# Editing a nanobody against an Apatococcus ubiquitin-like protein

The target is a ubiquitin-like domain-containing protein from Apatococcus, possibly just one domain of it: MSDNEAKPETQNGEEMSEHVLASVATQDGKKLTFKVKWQAPLQKVFNAFCQRMSLNQDEVVFLHNSERLRKEQTLGEIDYDPEEVIECMQSQVGGA

The starting nanobody, numbered sequentially along its chain: QVQLVESGGGSVQAGGSLRLSCAASGYPISNAFMAWFRQAPGKGDERVAVINGNSGRTNYADSVKGRFTISQDNAKNTVYLQMNSLKPEDTALYYCASIGFEDEFPTDWNWGQGTQVTVSS

A model of the two together, with the target as the first chain:
């Protein structure tokens, strides 16, 4: 399992261009699946999710394993497991 | 237009084995994620196995790890689920599903019709 994850040995860099499935869900259980590359900035996922769900990105946070994600991170950097779900939650910063 | 046709379901005693097949048409499985889902009576869908058709990377639900193996045959454009050490709780309708790498937006799986697996004690 882990041996096939993000192995940067190849000269042509094709592992980092490999697609991965990322799942993002709201607290009410609405889930979208995104086909992205390991090296793509999470900003692309966040933008697409918020646009599709009609959410203001400044009003939500995204969590992986209970830790906040930053838009400049990648799925490779967070060692994302395709069986995991990224949680989109209402931010406490702006309104509470 | 992607079409997925499952086969290989049936009845087997606990401890037995079955191999499911999913024949794909419309585009090469080497350019898609292929997955097996199951729906048991009174339960929601569970994604049991996924293969990245390009890299061959696989992922499994904890409930089936060590017992089920997903694989592909690119020449036949077919994905398999080898199910070993079957238990009564594996009884379910099993679906093949795909997401093509060229699919920019949708986020939905393309589904097959399903094949029934029944495991008796």
């Amino acid at each position: 399992m882990s041996d096939n994850e993000a192995k940067p040995e190849t000269q042509n860099g094709e592992e980092m261009s490999e697609h991965v499935l990322a799942s993002v869900a709201t607290q009410d259980g609405k889930k979208l699946t995104f086909k992205v590359k390991w090296q793509a900035p999470l900003q692309k996922v966040f933008n697409a999710f918020c646009q599709r769900m009609s959410l203001n990105q400044d009003e939500v946070v995204f969590l992986h394993n209970s830790e906040r994600l930053r838009k400049e991170q990648t799925l490779g950097e967070i060692d994302y497991d395709p069986e995991e779900v990224i949680e989109c939650m209402q931010s406490q910063v702006g309104g509470a | 237009q992607v079409q997925l046709v499952e086969s290989g379901g049936g009845s087997v005693q606990a401890g037995g084995s079955l191999r499911l097949s999913c024949a794909a048409s419309g585009y090469p499985i080497s350019n898609a994620f292929m997955a097996w889902f199951r729906q048991a009576p009174g339960k929601g869908d569970e994604r049991v196995a996924v293969i990245n058709g390009n890299s061959g990377r696989t992922n499994y639900a904890d409930s089936v790890k060590g017992r089920f193996t997903i694989s592909q045959d690119n020449a036949k454009n077919t994905v398999y689920l080898q199910m070993n050490s079957l238990k009564p709780e594996d009884t379910a309708l099993y679906y093949c599903a795909s997401i093509g790498f060229e699919d920019e937006f949708p986020t939905d799986w393309n589904w097959g019709q399903g094949t029934q697996v029944t495991v008796s004690s």

All structures and binding effects here are computed predictions, not measurements.

1. Does V50Y with F105W help, hurt or change nothing? It hurts predicted binding. In the starting design, V50 in CDR2 grazes the target's L21 and E83, while F105 in CDR3 rests against its A48. Both replacements are bulkier and may crowd the interface, but the model cannot place the variant reliably.

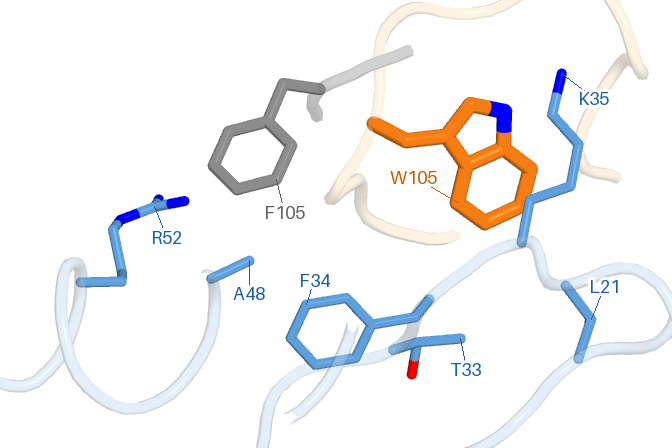
F105W near target A48, with the old side chain gray, the new one orange and target residues blue, as in all close-ups. Here and below, any dashes link polar atoms that lie close in one sampled model; the description keeps to bonds found in a majority of the models.

2. Should F33V with R57E be kept or cut? Cut, as modelled binding worsens and no dependable pose emerges. The F33 ring in CDR1 covers the target's H19, V20 and L21, a span too wide for valine. R57 in CDR2 forms salt bridges with target E15 and E18, which would probably repel a glutamate.

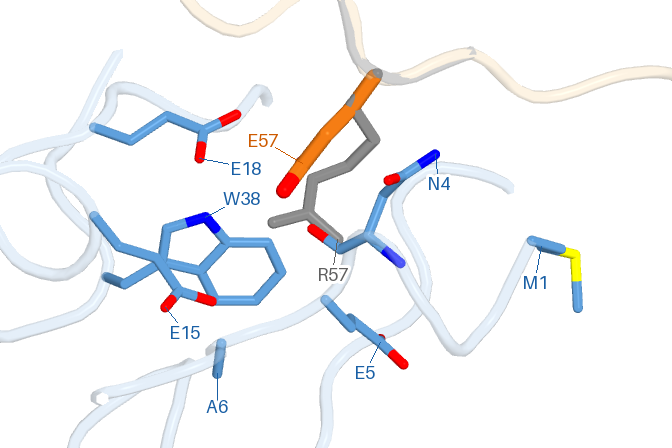
R57E near target E15 and E18, overlaid on the earlier pose.

3. Could N52D with I99V cost the binder some grip? Yes, the predicted grip loosens. N52 in CDR2 hydrogen-bonds to the backbone of target H19, and I99 in CDR3 leans on target K35. Aspartate lacks asparagine's hydrogen-bond donor and valine has less reach, though neither explanation can be checked without a settled pose.

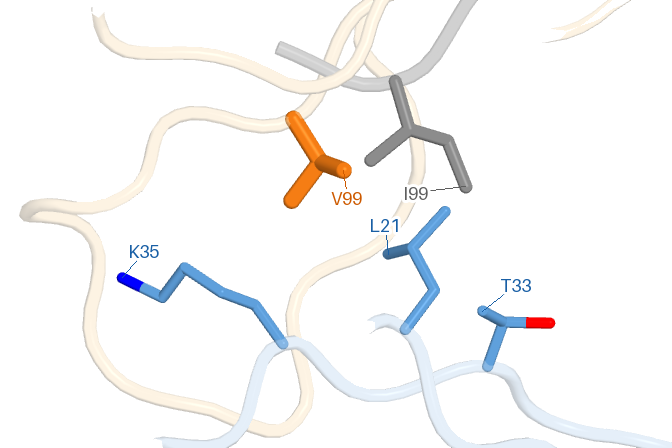
I99V near target L21, T33 and K35.

4. Is N59G with W109F worth it? Probably not, since binding is predicted to fall. N59 in CDR2 sits against the target's P82–E83 loop, and W109 in CDR3 against its L21. The variant's placement is uncertain, but both edits shrink side chains and may leave gaps.

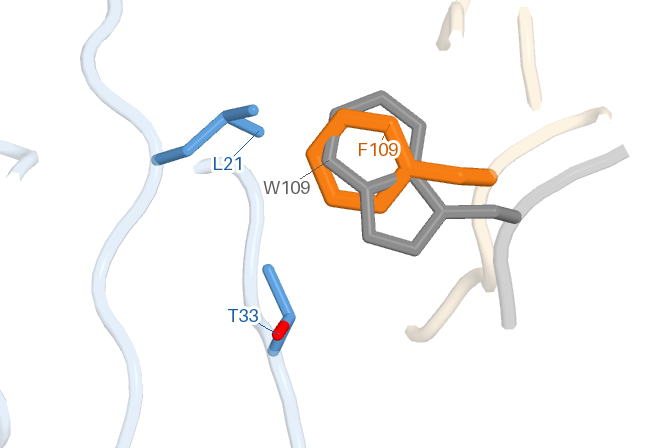
W109F near target L21 and T33.

5. Is binding preserved with D103T and T107N, both in CDR3? No, it is predicted to drop, and the pose is unresolved. D103 hydrogen-bonds to target K35 through its backbone, and T107 only brushes target T33 and R52. These contacts explain little, although removing an acid near a lysine may matter.

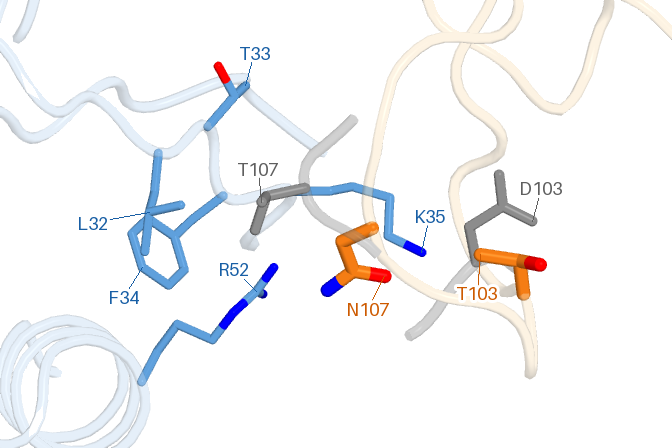
T107N and D103T near target T33, K35 and R52, overlaid on the earlier pose.

6. Would the I99N, F105G variant be preferred over the running best? Yes, it is predicted to bind far better and takes over that role. N99 keeps isoleucine's contact with target K35 and adds a hydrogen bond. G105 gives up the ring that met target A48 and bonds to K35 backbone to backbone, suggesting that glycine lets CDR3 draw close to that strand. The pose shifts too: the binder's F33 reaches K35, while its Y60 backbone and K65 engage target E83. Neither edit can be credited alone.

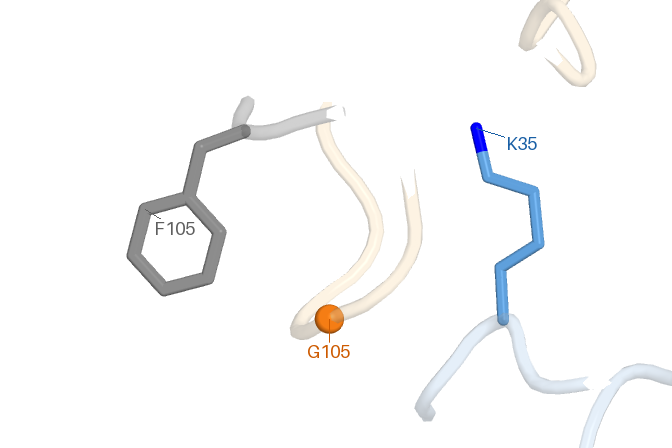
F105G near target K35, with the old binder overlaid on the new pose.

7. How does E104D with P106E rate? It hurts, by prediction. In CDR3, E104 lies along target H19, K35, V36 and K37. The shorter D104 loses that packing but still hydrogen-bonds to H19, and forms a salt bridge with target K44. E106 retains proline's contact with target F34 and pairs with target R52, while the binder's D103 loses its salt bridge to K35. The new charge pairs apparently do not repay these losses.

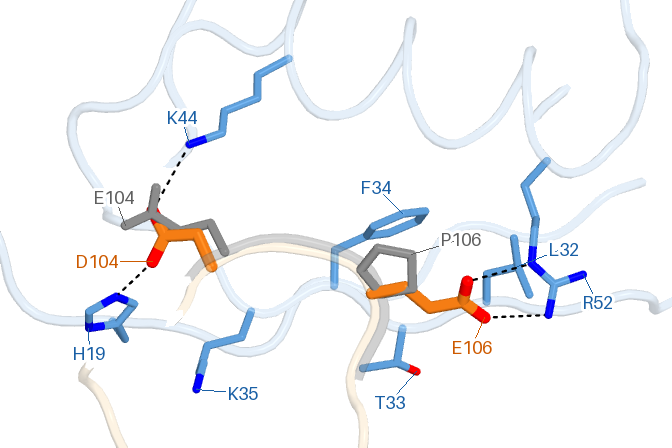
E104D and P106E near target H19, F34, K35, K44 and R52.

8. What is the call on F33V with P106M? Cut, because computed binding worsens sharply and the pose is indeterminate. F33 now spans target H19, V20, L21 and K35, while P106 meets target F34 and R52. Both variants carrying F33V fare poorly, suggesting that the ring matters, though methionine's flexibility could contribute here.

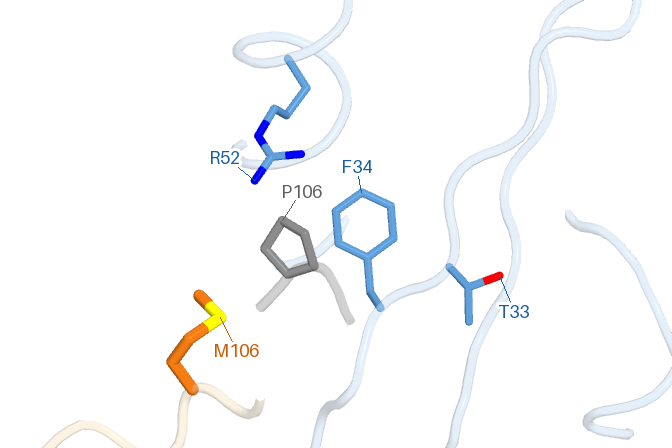
P106M near target F34 and R52, overlaid on the earlier pose.

9. Might G105Q with T107Y loosen the binder's hold? Yes, greatly, according to the model, which finds no trustworthy pose. In the running best, G105 and T107 pair their backbones with target K35 and T33 respectively, much as neighboring strands do in a sheet. Larger side chains could disrupt that close fit.

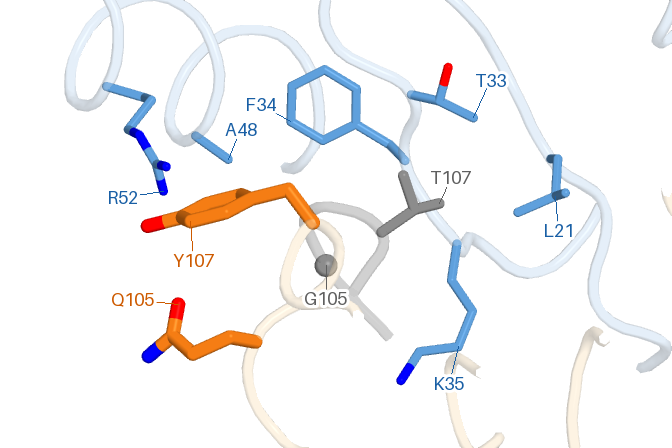
T107Y and G105Q near target T33, F34 and K35.

10. Is there anything to gain from R57K with G105D? Probably not, as a steep fall in binding is predicted, with no clear placement. In this running best, R57 only skims target W38, and lysine preserves its charge. Suspicion therefore falls on putting a side chain back at 105, beside the backbone of target K35, though that edit is not isolated.

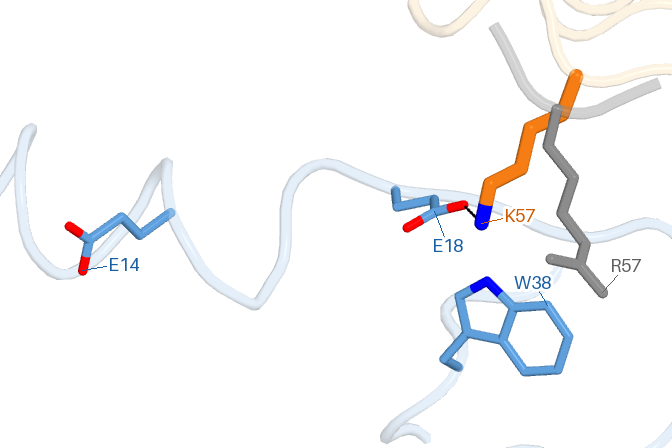
R57K near target E14, E18 and W38.

11. Does binding survive N52Y with D103Y? No, it is much reduced in the prediction, and no reliable pose remains. The binder's N52 bonds to the backbone of target H19, and D103 holds target K35 through both its backbone and its charge. Tyrosines would remove that salt bridge and may be too large for either site.

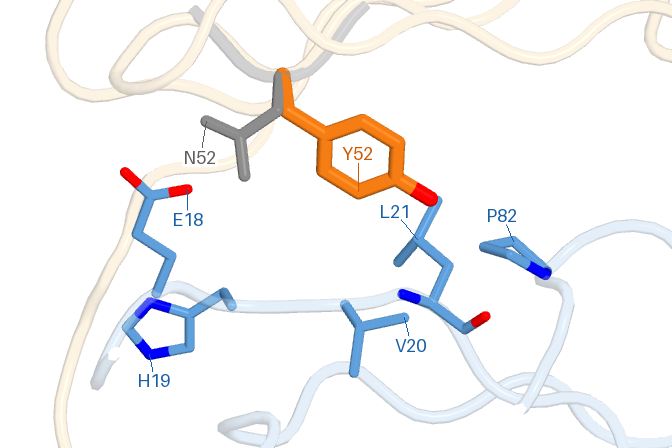
N52Y near target E18, H19 and V20, overlaid on the earlier pose.

12. Would P106I with T107I beat the running best? Yes, predicted binding is far better, and both edits carry forward. I106 keeps the contacts with target F34 and R52 and extends to target L32. I107 retains its backbone pairing and packing with target T33, while giving up threonine's side-chain hydrogen bond and its contact with F34. Isoleucine suits extended strands and nonpolar surfaces, which may explain the pair's gain.

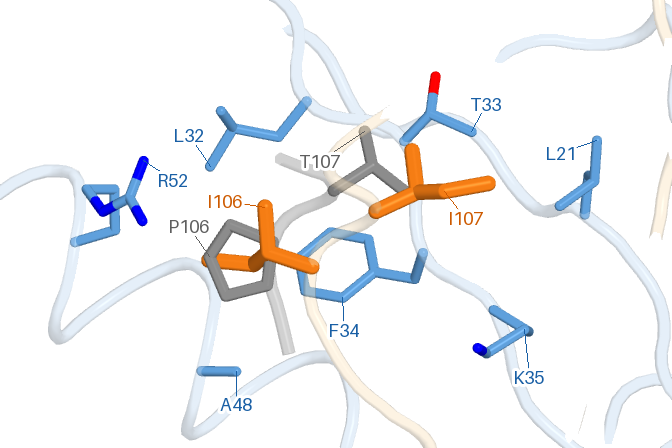
T107I and P106I near target L32, T33, F34 and R52.

13. Is N54I with I106E helpful, harmful or neutral? Very harmful, in the model, which cannot settle on a pose. N54 in CDR2 makes no lasting contact, whereas I106 nestles against target L32, F34 and R52. As in variant 7, glutamate may be a poor match for this partly nonpolar patch despite the arginine.

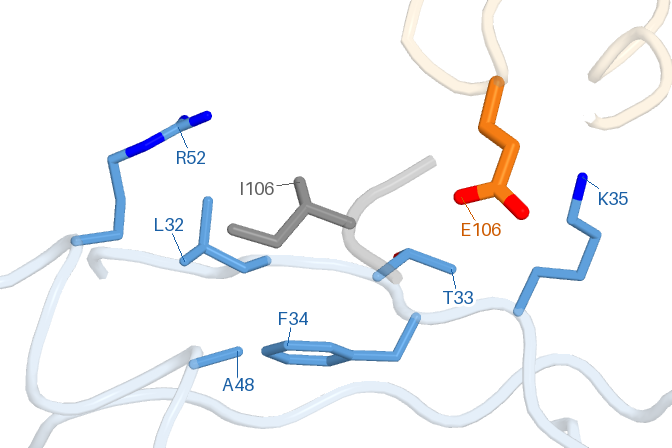
I106E near target L32, F34 and R52, overlaid on the earlier pose.

14. Should Y27T with F101S stay or go? They go, with computed binding much worse and the placement in doubt. F101 in CDR3 rests on target H19, and serine cannot replace a ring's broad surface. Y27 in CDR1 has no consistent target contact but might support the loop's shape.

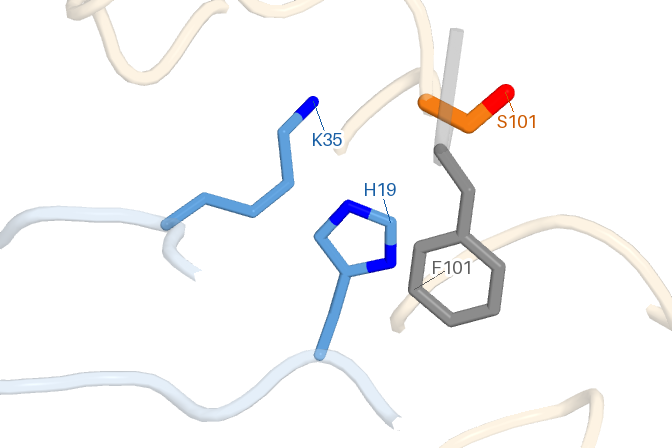
F101S near target H19 and K35, overlaid on the earlier pose.

15. Could N59W with D103Q weaken the grip? Yes, it is predicted to weaken greatly. W59 still meets target P82 but loses asparagine's contact with target E83. Q103 keeps the backbone hydrogen bond to target K35 but, being neutral, loses the salt bridge. Elsewhere, the binder's R57 loses a salt bridge with target E18, and its E104 lets go of target H19. New contacts from binder I107 to target F34 and K35 seem insufficient to compensate.

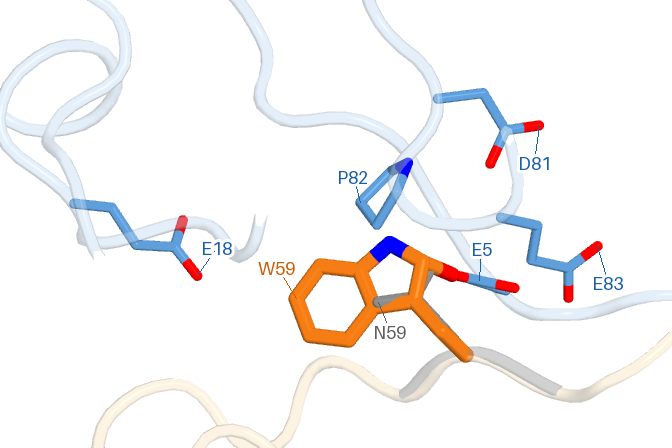
N59W near target P82 and E83, with the old binder overlaid on the new pose.

16. Is N59D with D103G worth making? Probably not, as predicted binding falls heavily and the pose is uncertain. D59 would put a negative charge beside target E83, while G103 removes the charge that pairs with target K35. Either could be responsible.

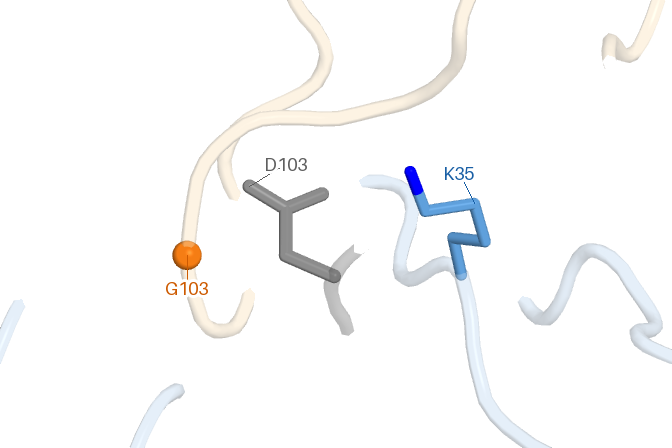
D103G near target K35, overlaid on the earlier pose.

The best design overall is variant 12, which carries I99N, F105G, P106I and T107I. It is predicted to bind far better than the start, with a confidently modelled interface: QVQLVESGGGSVQAGGSLRLSCAASGYPISNAFMAWFRQAPGKGDERVAVINGNSGRTNYADSVKGRFTISQDNAKNTVYLQMNSLKPEDTALYYCASNGFEDEGIIDWNWGQGTQVTVSS

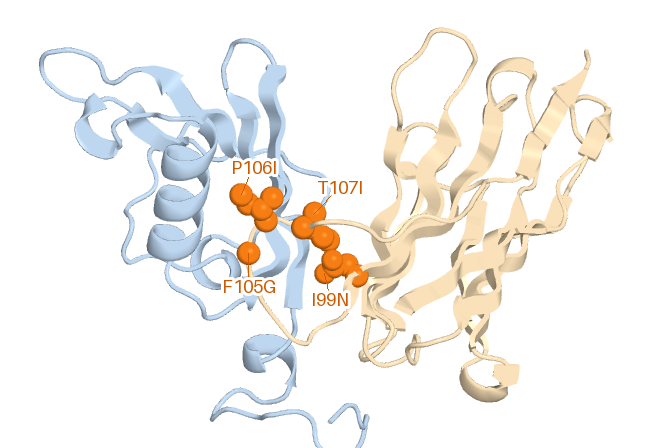
The whole final complex, with the target pale blue, the binder pale orange and side chains that differ from the start as orange spheres.

What does this target want from a binder? The predictions favor a CDR3 that runs closely along the target's L32–K37 strand. That means glycine at binder position 105 and branched nonpolar residues at 106 and 107, with backbone bonds to target K35 and T33. K35 is the hub, also met by the binder's polar N99, G100 backbone and acidic D103. The long acidic side chain of binder E104 lies alongside it and reaches target H19 and K44.

On the target's H19–L21 strand, the predictions favor the binder's aromatic F33, F101 and W109, its small V50 and a hydrogen bond from N52. At the edges, binder S55 and R57 engage target E18, while N59 and the framework residue R47 meet target P82 and E83.

The predictions disfavor shrinking those aromatics, adding a side chain at binder position 105, removing the charge at 103, or placing acids at 57, 59 or 106. Because every variant pairs two edits, these preferences for individual positions remain inferences.